Q: What is the starting design, and how does it sit on its target?

The target, a bacterial thioredoxin: MSRVIEVTDQNFEEEVLRSDLPTEVDFWAPWCGPCRMVSPIYDKLSEEYDGRFKFCKINVDENQQTAMKYQIMSIPMQMFFTDGQKVNEILGAVPEHTIQTMVDGILQSFPTDEKGRLKVILTSWTEHNKQHSEKFRKWAKKAENAESIPIYNRALQVAKELEKANEMLSQVLAELQGGG

The starting 73-residue minibinder: RPLTPREYLERLREQLIERFERGEPPAGAVILWPPDFVFDDDERRLARAIQEALEYYFEHGDEEEALRRLRAA

A: Every structure and outcome here is computed, so even plausible effects on binding remain unmeasured. On the binder's first helix, Tyr8, Arg11 and Leu12 surround target Met73, while Arg19 forms a salt bridge with target Glu89. A following loop makes backbone hydrogen bonds to target Met73, Ile75, Leu91 and Ala93.

Q: What does A29S do? Binder Ala29 rests against target Leu91.

A: It ranks far higher and becomes the working design. Serine only grazes target Pro34, Ile75, Pro76, Leu91 and Gly92, which hardly explains the gain, though its hydroxyl may suit the nearby polar backbone.

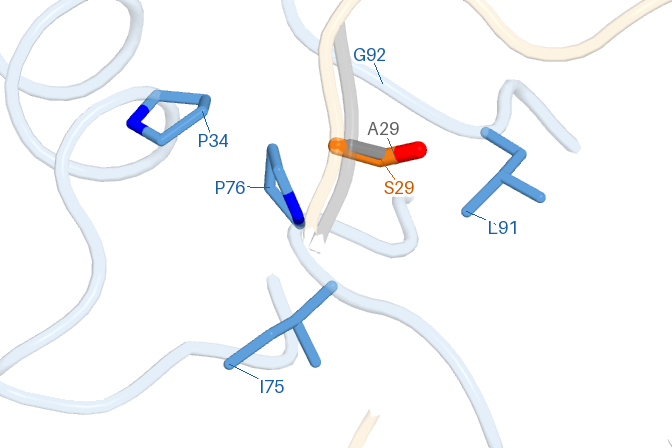
A29S near target Pro34, Ile75 and Leu91, with the old side chain gray, the new one orange and target residues blue. Each close-up shows one of several predicted models, with close polar atoms joined by dashes; only those that persist from model to model count as bonds in the text.

Q: And V30F? Binder Val30 meets target Trp31, Cys32 and Pro34, and bonds backbone to backbone with Ile75.

A: This variant ranks far lower, with no reliable placement. The ring is probably too bulky for the site.

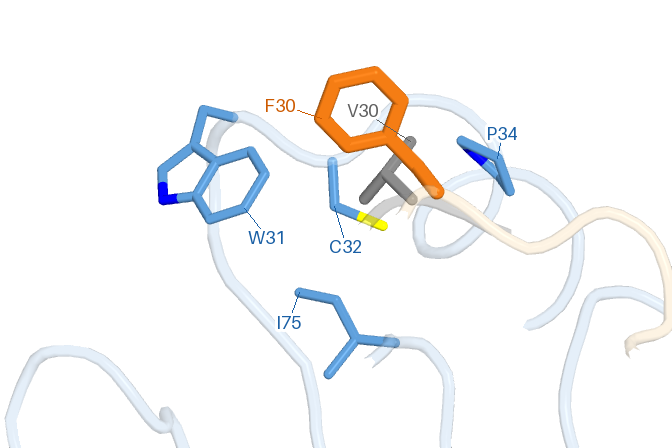
V30F overlaid on the earlier pose, beside target Trp31, Cys32, Pro34 and Ile75.

Q: What about R11T+P26M+L32V? Arg11 touches target Met73, Pro26 target Leu91, and Leu32 target Trp31, Val60, Ile72 and Met73.

A: The trio ranks higher and is carried forward. Thr11 still meets target Met73, Met26 adds target Gly92, and Val32 lies against target Met73, Ser74 and Ile75. Binder Arg19 trades its salt bridge for a hydrogen bond to target Leu91's backbone, and binder Arg22 bonds to target Glu89's. This variant cannot apportion the credit.

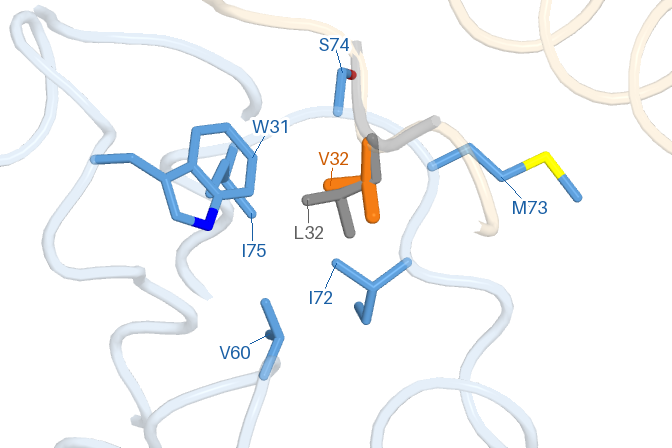
L32V with target Trp31, Val60 and Ile72 through Ile75.

Q: How does R22Q+G28D+I31L fare? Besides Arg22's bond, Gly28 pairs with target Ala93's backbone, and Ile31 brushes target Trp31, Met73 and Ser74.

A: It ranks far lower. Gln22 has no lasting contact, Asp28 presses on target Pro34, and Leu31 stays peripheral. Binder Gln15 and Arg19 also lose hydrogen bonds. Those losses, or a charge beside nonpolar proline, could be responsible.

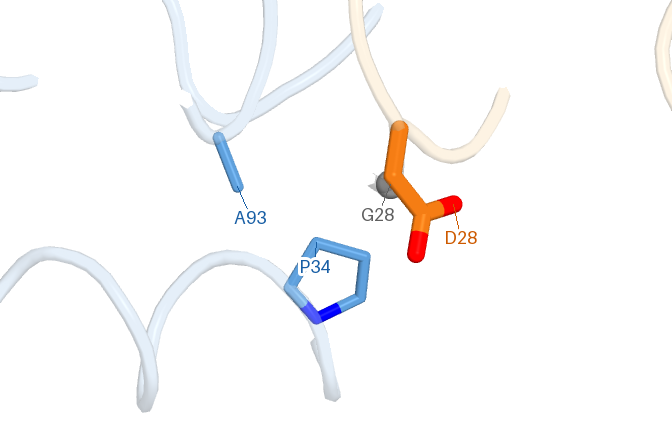
G28D beside target Pro34 and Ala93.

Q: What of V32I, where valine touches target Met73, Ser74 and Ile75?

A: Isoleucine ranks higher and joins the working design. It keeps the backbone bond to target Met73 and reaches target Trp31 and Ile72, so the extra carbon likely fills this hydrophobic patch better.

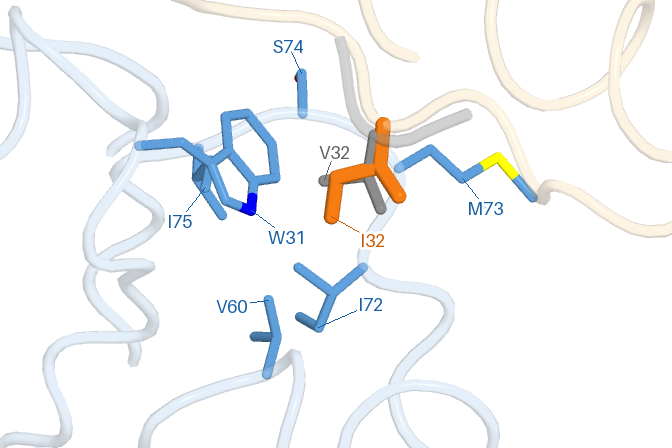
V32I among target Trp31, Ile72, Met73 and Ile75.

Q: And Q15T+I31Q+I32A? Gln15 bonds to target Gln71's backbone, Ile31 skims the surface, and Ile32 covers that patch.

A: The set ranks far lower and docks without confidence. Alanine may leave the patch uncovered, and threonine may fall short of target Gln71, but the effects cannot be separated.

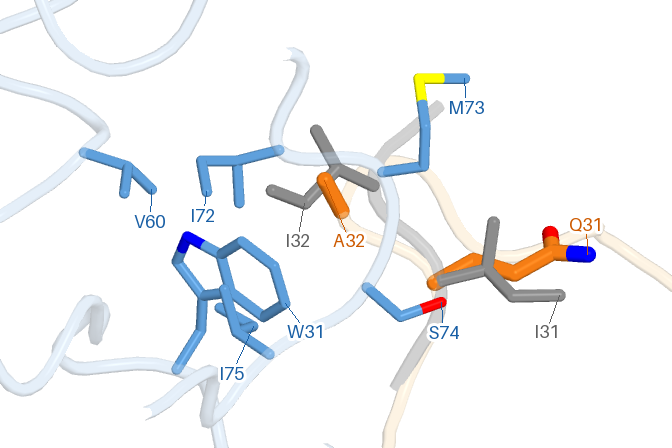
I32A and I31Q near target Trp31, Ile72 and Met73.

Q: What happens with R22Y+G28T+I31W? Arg22 and Gly28 bond to the backbone of target Glu89 and Ala93, and Ile31 makes only glancing contact.

A: No dependable pose emerges, and it ranks far lower. Added bulk in the loop or the loss of arginine could be the cause.

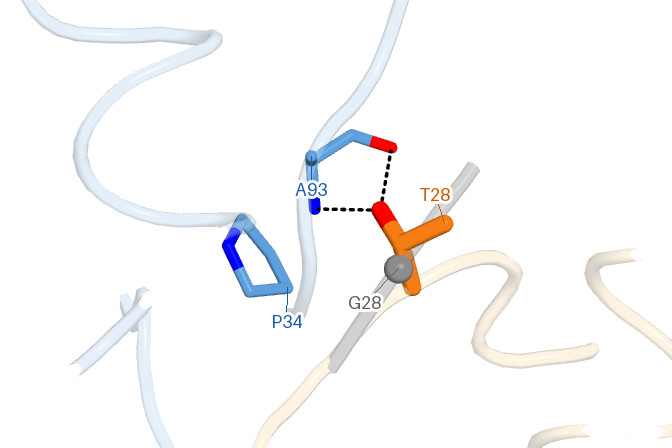
G28T next to target Pro34 and Ala93.

Q: What about reverting with M26P? Met26 now lies against target Gly92.

A: The reversion ranks far lower. Proline contacts target Leu91, binder Ala27 switches its backbone bond from target Ala93 to Leu91, and binder Arg19 and Arg22 lose their bonds to the target backbone, although the salt bridge returns. Methionine seems to support a better loop alignment.

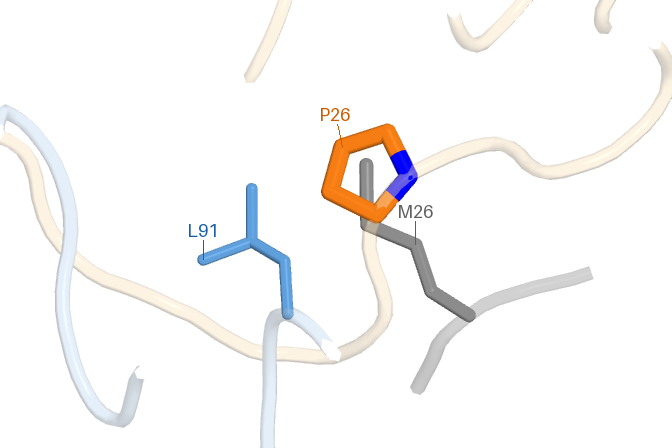
M26P beside target Leu91, with the old binder overlaid on the new pose.

Q: And M26Y, at that same contact with target Gly92?

A: Tyrosine ranks far lower. It still touches target Gly92, but binder Ser29 loses a hydrogen bond that the working design makes to target Ile75's backbone. The rigid ring may displace the loop.

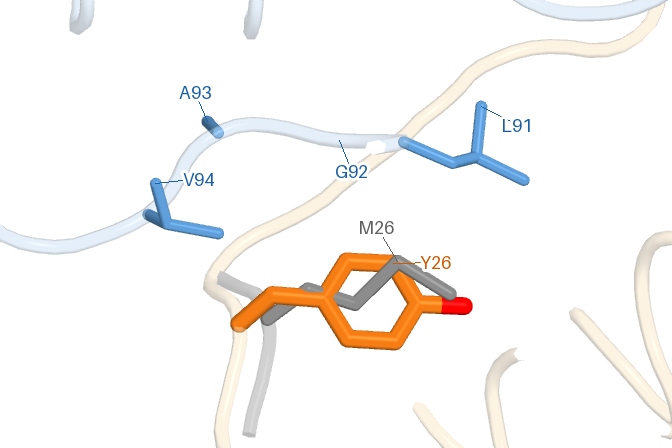
M26Y along target Leu91 through Val94.

Q: How about T11F+M26S+G28I? The old residues meet target Met73, Gly92 and Ala93, respectively.

A: This combination ranks far lower, and its position is uncertain. Serine may offer too little packing or isoleucine may crowd the loop, while phenylalanine's part is unknown.

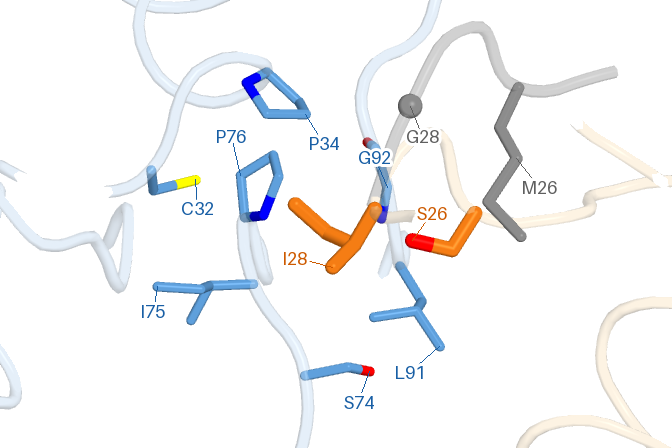
G28I and M26S overlaid on the earlier pose, near target Pro34, Ile75, Leu91 and Gly92.

Q: What does V30Y do to valine's fit against target Trp31 and Pro34?

A: The variant ranks far lower. Tyrosine keeps those contacts and the backbone bond to target Ile75, even adding target Cys32, so no lost contact explains it. Given phenylalanine's result, an aromatic ring probably strains the fit.

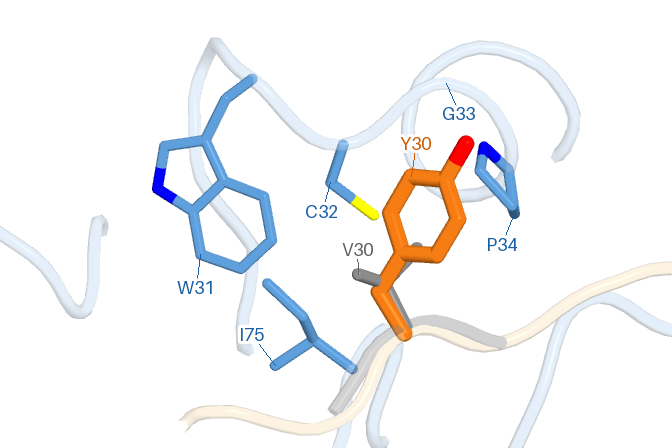
V30Y against target Trp31 through Pro34 and Ile75.

Q: And S29V? Ser29 hydrogen-bonds to target Ile75's backbone.

A: It ranks lower. Valine leans on target Leu91 and has no hydroxyl, and binder Arg19 and Arg22 lose their backbone partners. Since alanine also ranks below serine, the hydroxyl probably matters.

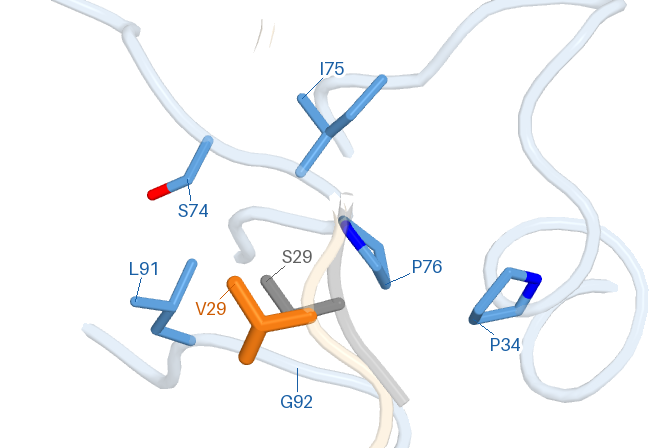
S29V near target Ile75, Pro76 and Leu91.

Q: What about L16I+A27V+G28A? Leu16 grazes target Ser74 and Leu91, while Ala27 and Gly28 both bond to target Ala93's backbone.

A: Together they rank far lower, with no convincing pose. Larger side chains may disturb the close backbone pairing, though no single mutation can be blamed.

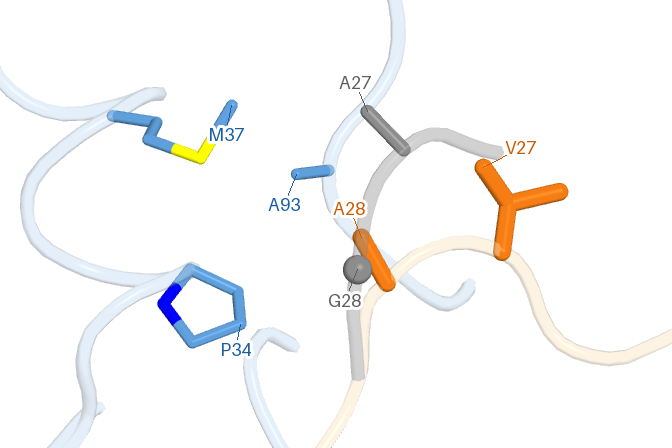
G28A and A27V beside target Pro34, Met37 and Ala93.

Q: How does G28Y alone do, given glycine's bond to target Ala93?

A: It ranks far lower. The bond survives and tyrosine meets target Pro34, but binder Met26 shifts from target Gly92 to Leu91, and both arginines lose their backbone bonds. A side chain here probably pushes the loop out of line.

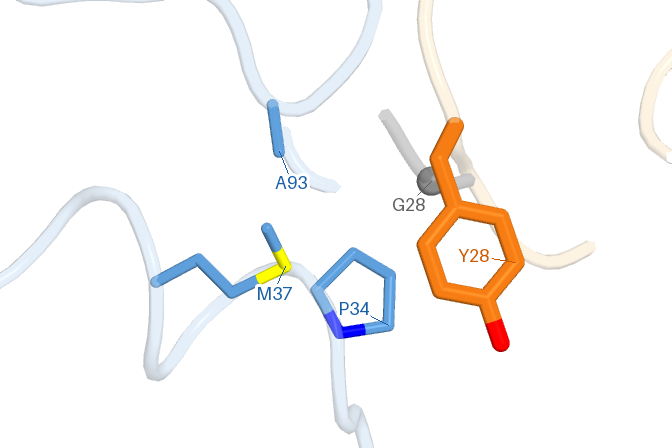
G28Y with target Pro34, Met37 and Ala93.

Q: And M26A, shortening the residue that touches target Gly92?

A: Alanine ranks far lower and cannot be placed reliably. Taken with proline and tyrosine, this suggests the site needs both reach and flexibility.

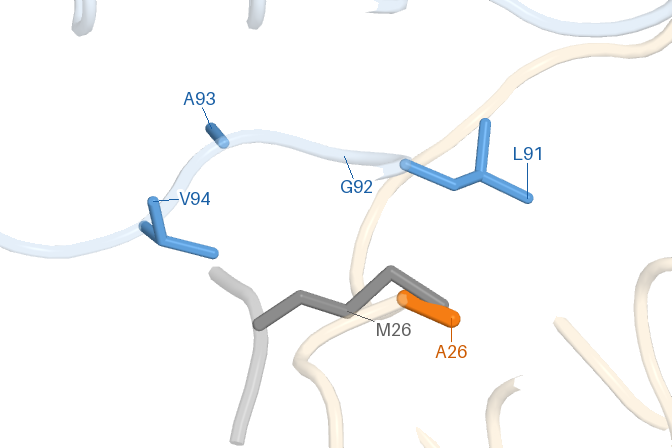
M26A overlaid on the earlier pose, by target Leu91 through Val94.

Q: What about Y8D? Binder Tyr8 sits against target Met73.

A: The variant ranks far lower and lacks a trustworthy pose. Short, charged aspartate is likely a poor substitute for a ring covering nonpolar methionine.

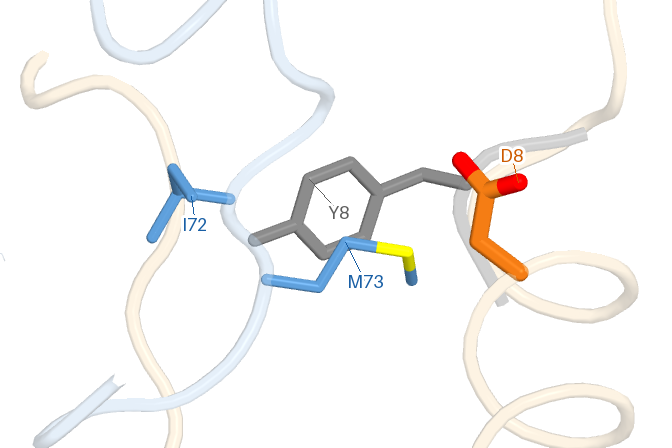
Y8D near target Ile72 and Met73.

Q: And Q15R+R19F+M26P? Gln15 bonds to target Gln71, Arg19 bonds to and rests on target Leu91, and Met26 touches target Gly92.

A: This one ranks lower. Arg15 forms a salt bridge with target Glu89 but nears the like-charged target Lys86. Phe19 contacts target Met77, Glu89 and Leu91, and Pro26 meets target Leu91. Binder Ala27 and Ser29 lose their bonds to target Ala93 and Ile75. Proline alone costs more, so the helix mutations may partly compensate.

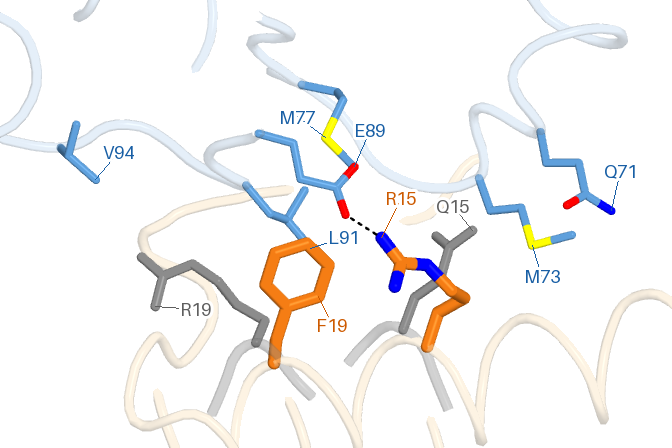
R19F and Q15R near target Gln71, Met77, Glu89 and Leu91.

Q: Which design is best overall?

A: The one carrying R11T+P26M+A29S+L32I, which ranks far higher than the start and has a confidently predicted interface.

Its sequence: RPLTPREYLETLREQLIERFERGEPMAGSVIIWPPDFVFDDDERRLARAIQEALEYYFEHGDEEEALRRLRAA

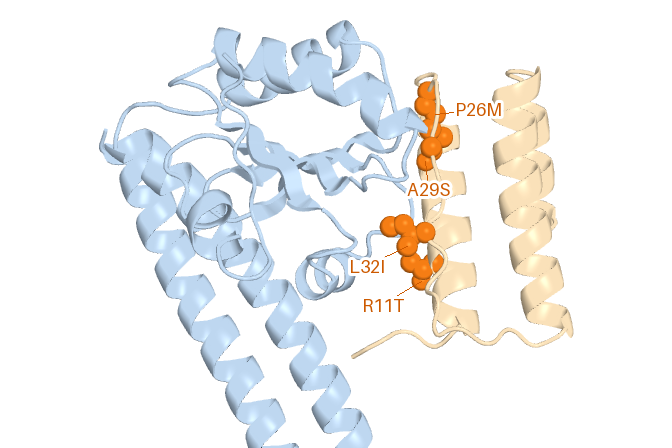
The final complex, with the target pale blue, the binder pale orange and side chains that differ from the start as orange spheres.

Q: What does this target want from a binder?

A: The predictions favor a loop that pairs its backbone with target Met73, Ile75 and Ala93. In that binder loop, they prefer flexible Met26, side-chain-free Gly28, Ser29 for its hydroxyl, compact Val30 against target Trp31 and Pro34, and hydrophobic Ile32 reaching target Trp31 and Ile72. On the binder helix, Tyr8, Thr11 and Leu12 cover target Met73, while the long polar Gln15, Arg19 and Arg22 bond to the backbone of target Gln71, Leu91 and Glu89, though only Tyr8 is tested alone.

The predictions disfavor aromatic rings at binder positions 26, 28 and 30, proline or alanine at 26, valine or alanine at 29, and aspartate at 8. A salt bridge to target Glu89 does not appear to make up for lost bonds to the target's backbone.